The starting design was a 116-residue nanobody (VHH) against a tyrosine specific protein phosphatases domain-containing protein from Rhodocyclaceae. Nothing was measured at the bench: all structures and effects on binding were computed.

Target sequence: MTVRSVTFISEASAVRLKPLPGAAIISIMNPGEEAALLEGWEQLLRVSVADASYDERTIASYGRMWALSSRGFPTKEHALAIRAFLDQLPPNIETLIIHCGAGVSRSGAVAKYAAERFSTHFPSEYDRYNEALYRLLVNPAVFDDALALIPTKKLSLARRICAAIGICSAR

Starting nanobody: EVQLVESGGGQVETGGSLRLSCQASGSSFKYYFMAWFRQRPGKEREFVATILPAGSLTTYGSSVKGRFTISRDNAKSTVYLQMNSLKPEDTAVYYCYAEYYAAESWGQGTQVTVSS

This is the structural model for those sequences.
Amino acid sequence: MTVRSVTFISEASAVRLKPLPGAAIISIMNPGEEAALLEGWEQLLRVSVADASYDERTIASYGRMWALSSRGFPTKEHALAIRAFLDQLPPNIETLIIHCGAGVSRSGAVAKYAAERFSTHFPSEYDRYNEALYRLLVNPAVFDDALALIPTKKLSLARRICAAIGICSAR
Amino acid sequence: EVQLVESGGGQVETGGSLRLSCQASGSSFKYYFMAWFRQRPGKEREFVATILPAGSLTTYGSSVKGRFTISRDNAKSTVYLQMNSLKPEDTAVYYCYAEYYAAESWGQGTQVTVSS
């Protein structure tokens, strides 16, 4: 691995960069948002993920509603895609740039993980990064146990209708 | 919080050269994303040049490419803008800009005047 600089910045700053030899960029936007204008980059990963954080208690609290309530949240798949991109960087890539909208939370999480992985600088007191995304990057299986506890038994049509409209007599 | 102080502005004839400097406070300068912007009379602030922490990776606005060179000296916590082949259209207040871990800083600006 030859990455020796990891920088995270705002979208506004990232779009001012021209494609740079020896640099790779990870572009993070919300689901459904227009892609940042980053034409011509040879080493580019686009990640569509919302700035939402959670932990095991959040998953347990939503229970069966987790799949619907967590659309766009950081997932194992987002983390695996980011890790694979880093694993496959050509040896001439010395600079890694990560951006999101404001350059704070999602890009901070990825930059923290990348800096640790490549033994580059990350300020130890920066704490405004997306913690769920960071935890997934460190360990993509981190939420597997919590997710396995979500009930998977199919609901009858009557029970699915009851749950969807909130009119369940068993209270 | 980073404080940025520009210097090196002044008056010069068309075709001349100037070198702007921006000195940053703090010990983390080598990790800063650094840039120059300018504001021409009656116009919005516009991008001039940027240099990444790695120091060899630069980007320029189309109106200055080939004439201006951005560089940095991390030991002196300083970024430079070498301006050659100056034109009256380059007359502006030039601002130093830094971005470091979600914090933005701007200098107070230095005036460059290019006379016919």

Residues were numbered sequentially along each chain, not by an antibody scheme. In the binder's CDR1, Y31 lay against target H121, and F33 against target I9, S13 and L17. In CDR2, L52 met target I97, L57 met target L20 and T95, and T59 rested on target L17 and K18. Framework residues F37 and F47 both contacted target R16. CDR3, from E99 to A102, spanned the target's F8–S10 strand, S13, V104 and the H121–Y126 loop.

## Variant 1: E99T

Binder E99 lay against target I9 and hydrogen-bonded to S13 and the S10 backbone. With threonine there, the variant ranked far lower than the starting design. It could not be placed reliably on the target, probably because the short, neutral side chain could not reproduce the carboxylate's hydrogen bonds.

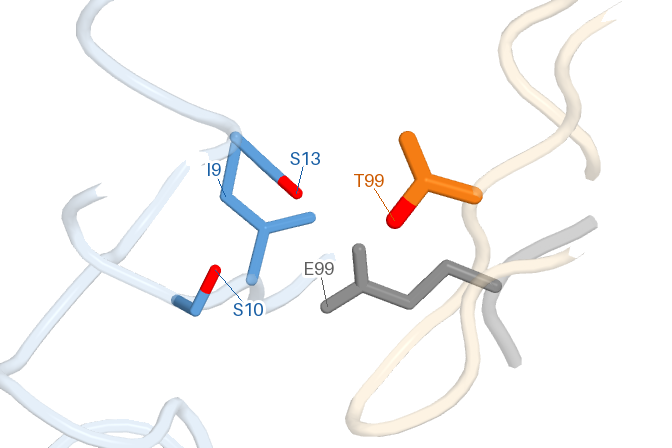
E99T, with the old side chain in gray, the new one in orange and target I9, S10 and S13 in blue. In every panel, a dashed line is a polar contact in that particular model; the text follows the consensus of the predictions, so the two can differ.

## Variant 2: T50W

Tryptophan replaced binder T50, a CDR2 residue that only grazed target L17. The result was expected to be a much weaker binder. No dependable binding geometry emerged, and the large indole may have lacked room.

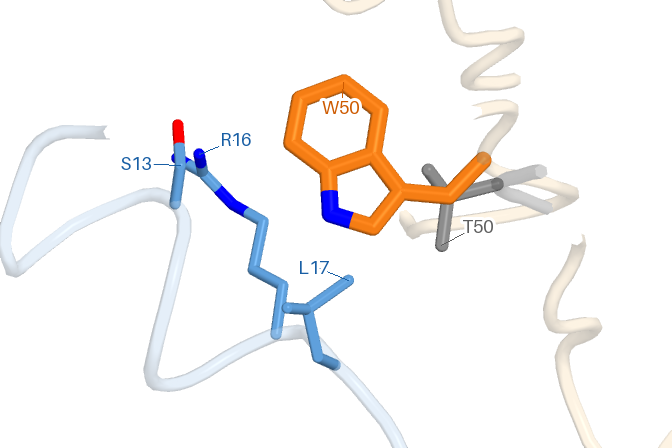
T50W with target S13, R16 and L17.

## Variant 3: A54V

Binder A54, lightly touching target S5 and T95, became valine. This variant ranked lower than the current lead. Its position on the target was uncertain, but a side chain branched next to the backbone may have suited the CDR2 loop poorly.

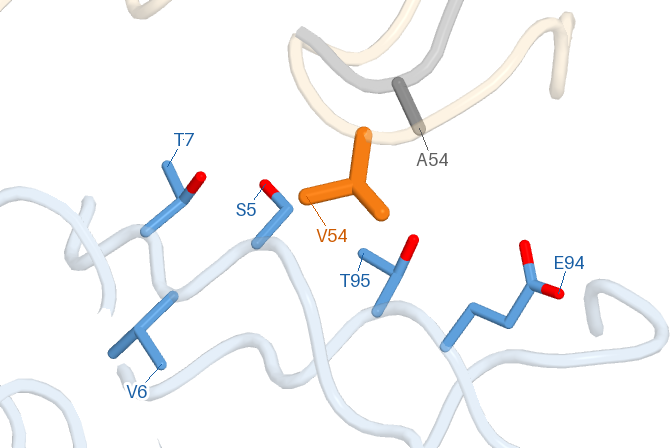
A54V, laid onto the earlier design's pose, near target S5, T7 and T95.

## Variant 4: L52Y

Tyrosine was swapped in for binder L52, which sat against target I97. The ranking fell sharply. The model found no convincing complex, perhaps because a longer, rigid ring with a polar tip fitted this aliphatic patch badly.

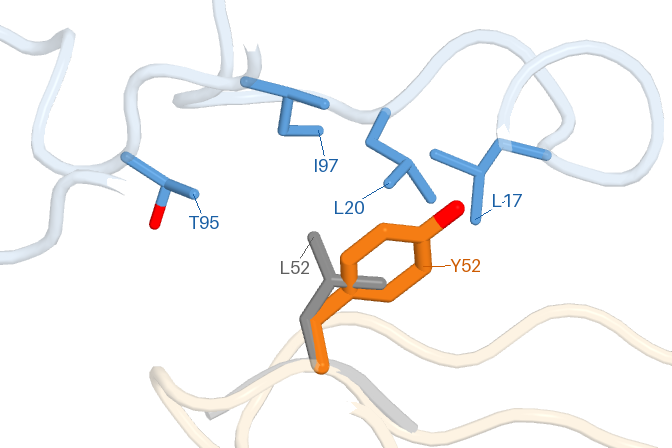
L52Y, laid onto the earlier design's pose, with target L17, L20, T95 and I97.

## Variant 5: T58L

Binder T58 made only glancing contact with target L20. Swapping it for leucine gave a predicted weaker binder. No reliable placement was obtained, and the slight original contact did not explain the loss.

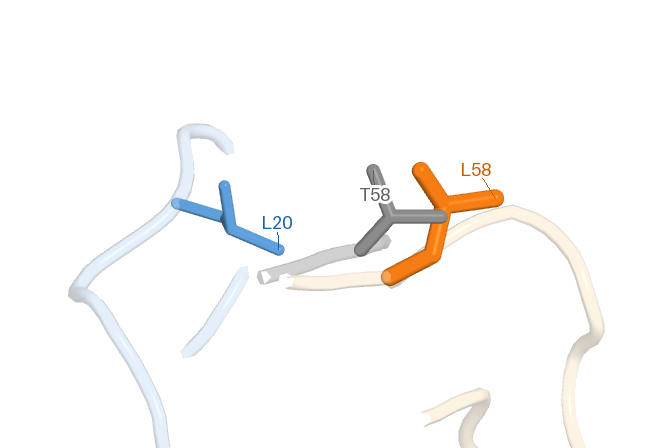
T58L beside target L20.

## Variant 6: Y31T

This swap put threonine in place of binder Y31, whose ring rested on target H121. The variant ranked far lower. Its binding mode was unresolved, though loss of aromatic packing against the histidine was a plausible cause.

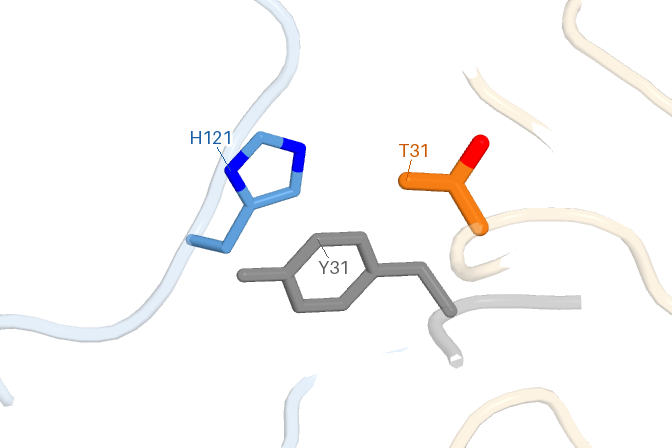
Y31T beside target H121.

## Variant 7: Y101L

Binder Y101 contacted target F8, H121, F122, P123 and Y126. Leucine here left the ranking about level, and the starting design remained the current lead. L101 kept target F8, P123 and Y126, while binder P53 gained contact with target T7. The tyrosine's broader footprint therefore seemed dispensable.

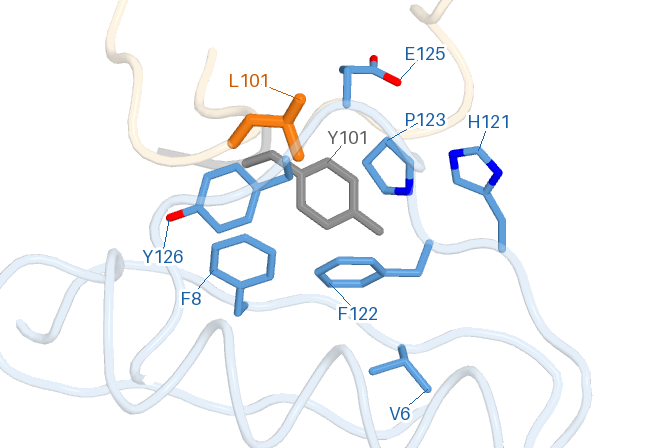
Y101L among target F8, H121, F122, P123 and Y126.

## Variant 8: Y101S

The same binder tyrosine, lying against target F8 and the H121–Y126 loop, was cut down to serine. This variant ranked higher and became the current lead. S101 touched target P123, and its backbone hydrogen-bonded to target R128. Binder Y100 also gained packing on target P123, as did binder P53 on target T7. A small residue may have let CDR3 settle more favorably. The T7 contact alone was an unlikely explanation, since it had also appeared with leucine.

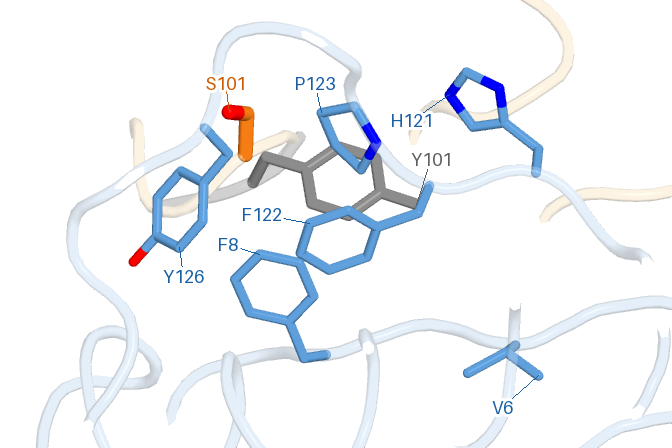
Y101S among target F8, H121, F122, P123 and Y126.

## Variant 9: S101I

Isoleucine replaced binder S101, the partner of target P123 and R128. The variant was expected to be a weaker binder, so serine stayed. I101 kept both contacts and added target F8 and Y126, and binder E99 gained a hydrogen bond to target S10. Binder Y100, however, lost its packing on target P123, suggesting that bulk at 101 came at its neighbor's expense.

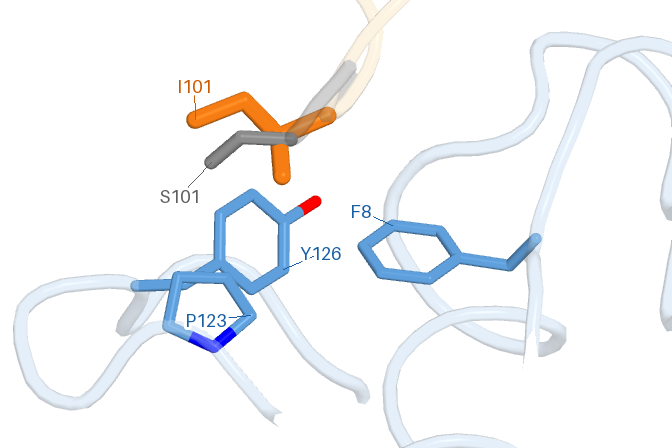
S101I with target F8, P123 and Y126.

## Variant 10: P53Y

Binder P53, now resting on target T7, was changed to tyrosine. A steep drop in rank followed. The complex could not be modelled with confidence; proline may have held CDR2 in shape, or the new ring may have been too large.

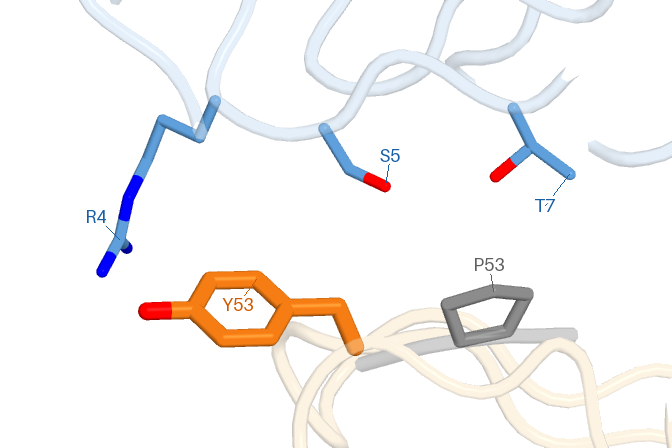
P53Y near target R4, S5 and T7.

## Variant 11: A54L

Leucine replaced binder A54, which had no consistent target contact in the current lead. The variant ranked higher, and the swap was carried forward. L54 merely brushed target R4 and S5, too little to explain the gain clearly. Because valine had ranked lower on the starting design, branching farther from the backbone may have mattered more than hydrophobicity.

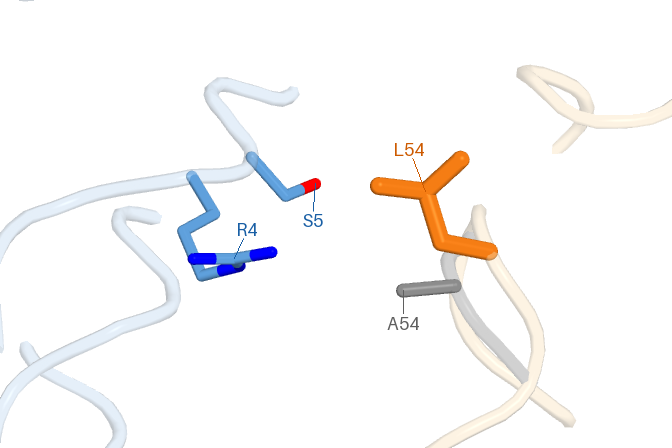
A54L near target R4 and S5.

## Variant 12: Y31S

Binder Y31, still against target H121, was swapped for serine. The prediction was a far weaker binder. As with threonine, no trustworthy placement emerged, suggesting that a small hydroxyl-bearing residue could not stand in for the ring.

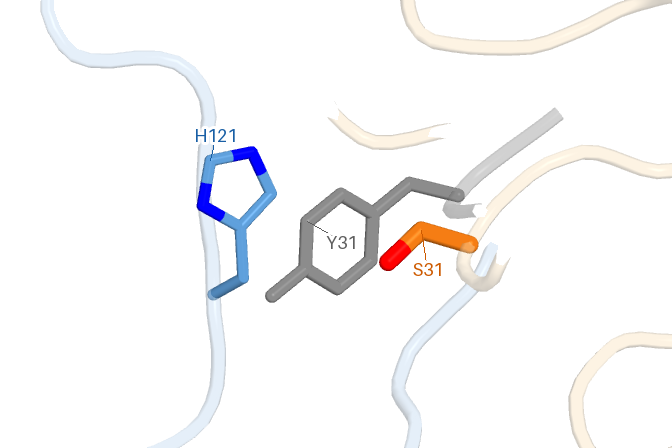
Y31S beside target H121.

## Variant 13: Y100F

Binder Y100 hydrogen-bonded to target H121 and leaned on P123; phenylalanine removed only its hydroxyl. The variant ranked far below the current lead. F100 contacted target F8, P123 and Y126, but the hydrogen bond was gone. Binder Y31 shifted from target H121 to F122 and P123, and binder S56 bonded to target S5. Binder E99 and S101 lost their packing on target I9 and P123, respectively. The hydroxyl had probably held much of the interface in register.

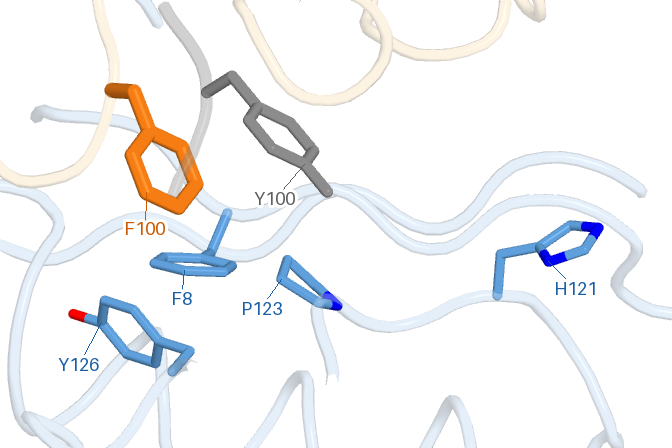
Y100F with target F8, H121, P123 and Y126.

## Variant 14: Y31W

Tryptophan took the place of binder Y31 against target H121. Expected to be a stronger binder, this variant became the current lead. W31 retained H121 and also reached target S5. At target T95, a hydrogen bond from binder S56 appeared and packing by binder L57 was lost. The larger aromatic surface likely helped by bridging the target's loop and strand.

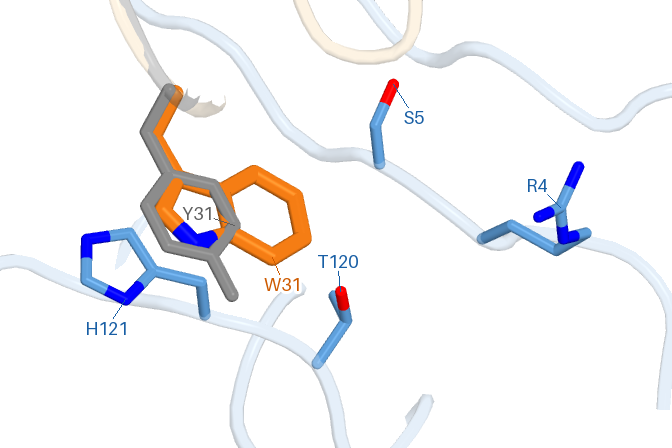
Y31W with target R4, S5, T120 and H121.

## Variant 15: F33Y

Binder F33, which covered target I9, S13 and L17, gained a hydroxyl by becoming tyrosine. The ranking rose, and the swap was kept. Y33 gave up target L17 but stayed on I9 and S13 and hydrogen-bonded to the S13 backbone. That polar anchor plausibly outweighed the lost packing.

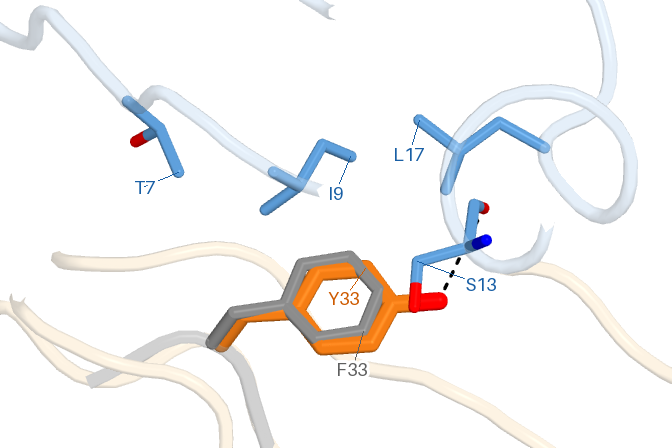
F33Y with target T7, I9, S13 and L17.

## Variant 16: S28H

Histidine replaced binder S28, a CDR1 residue that scarcely reached target H121. The variant ranked about the same and was not adopted. H28 made fuller contact with H121, apparently to little benefit.

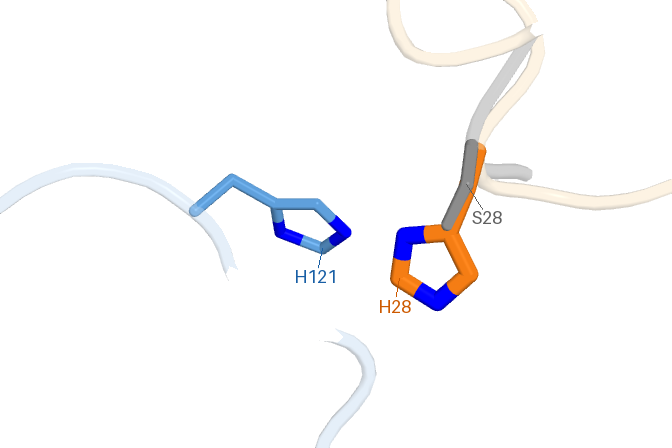
S28H beside target H121.

## Variant 17: W31L

Binder W31, spanning target S5 and H121, was changed to leucine. This was expected to be a much weaker binder, and tryptophan was retained. L31 kept H121 but lost S5. Taken with the other swaps here, this suggested a need for a broad aromatic face beyond simple hydrophobic contact.

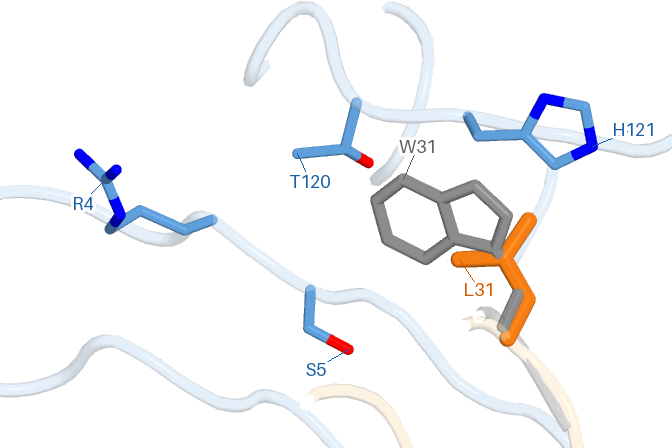
W31L with target R4, S5, T120 and H121.

## The final design and the target's preferences

The best design was variant 15, carrying Y31W, F33Y, A54L and Y101S. It ranked far higher than the start, and its interface was predicted with confidence.

Final nanobody: EVQLVESGGGQVETGGSLRLSCQASGSSFKWYYMAWFRQRPGKEREFVATILPLGSLTTYGSSVKGRFTISRDNAKSTVYLQMNSLKPEDTAVYYCYAEYSAAESWGQGTQVTVSS

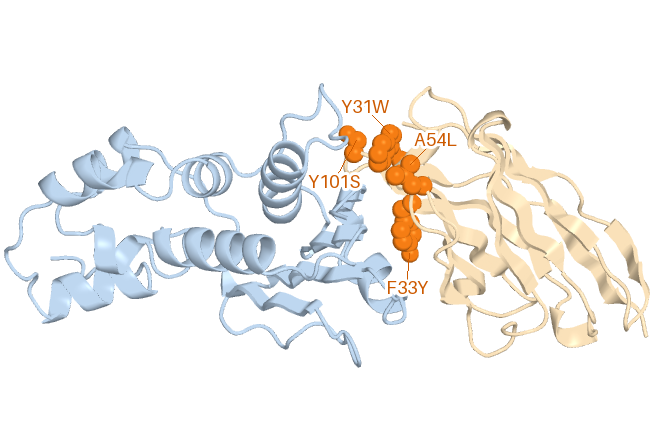
The whole final complex, with the target in pale blue, the binder in pale orange and side chains differing from the start as orange spheres.

The predictions favored a large aromatic at binder position 31, against target S5 and H121, and well-placed hydrogen bonds: from tyrosine at 100 to target H121, from tyrosine at 33 to the target S13 backbone, and from glutamate at 99 to target S13 and the S10 backbone. Serine did best at binder position 101, although its bond to target R128 was absent from the final model. In CDR2, the preferred residues were L52 against target L17 and I97, P53 against target T7, and a peripheral leucine at 54. Binder F37, F47, L57, T59 and A102 also lined the interface but were never varied.

The predictions disfavored large aromatics at binder positions 50, 52 and 53, valine at 54, leucine at 58, nonaromatic residues at 31, threonine at 99 and loss of the hydroxyl at 100. Extra packing alone, as at 28 or 101, was not enough to improve predicted binding.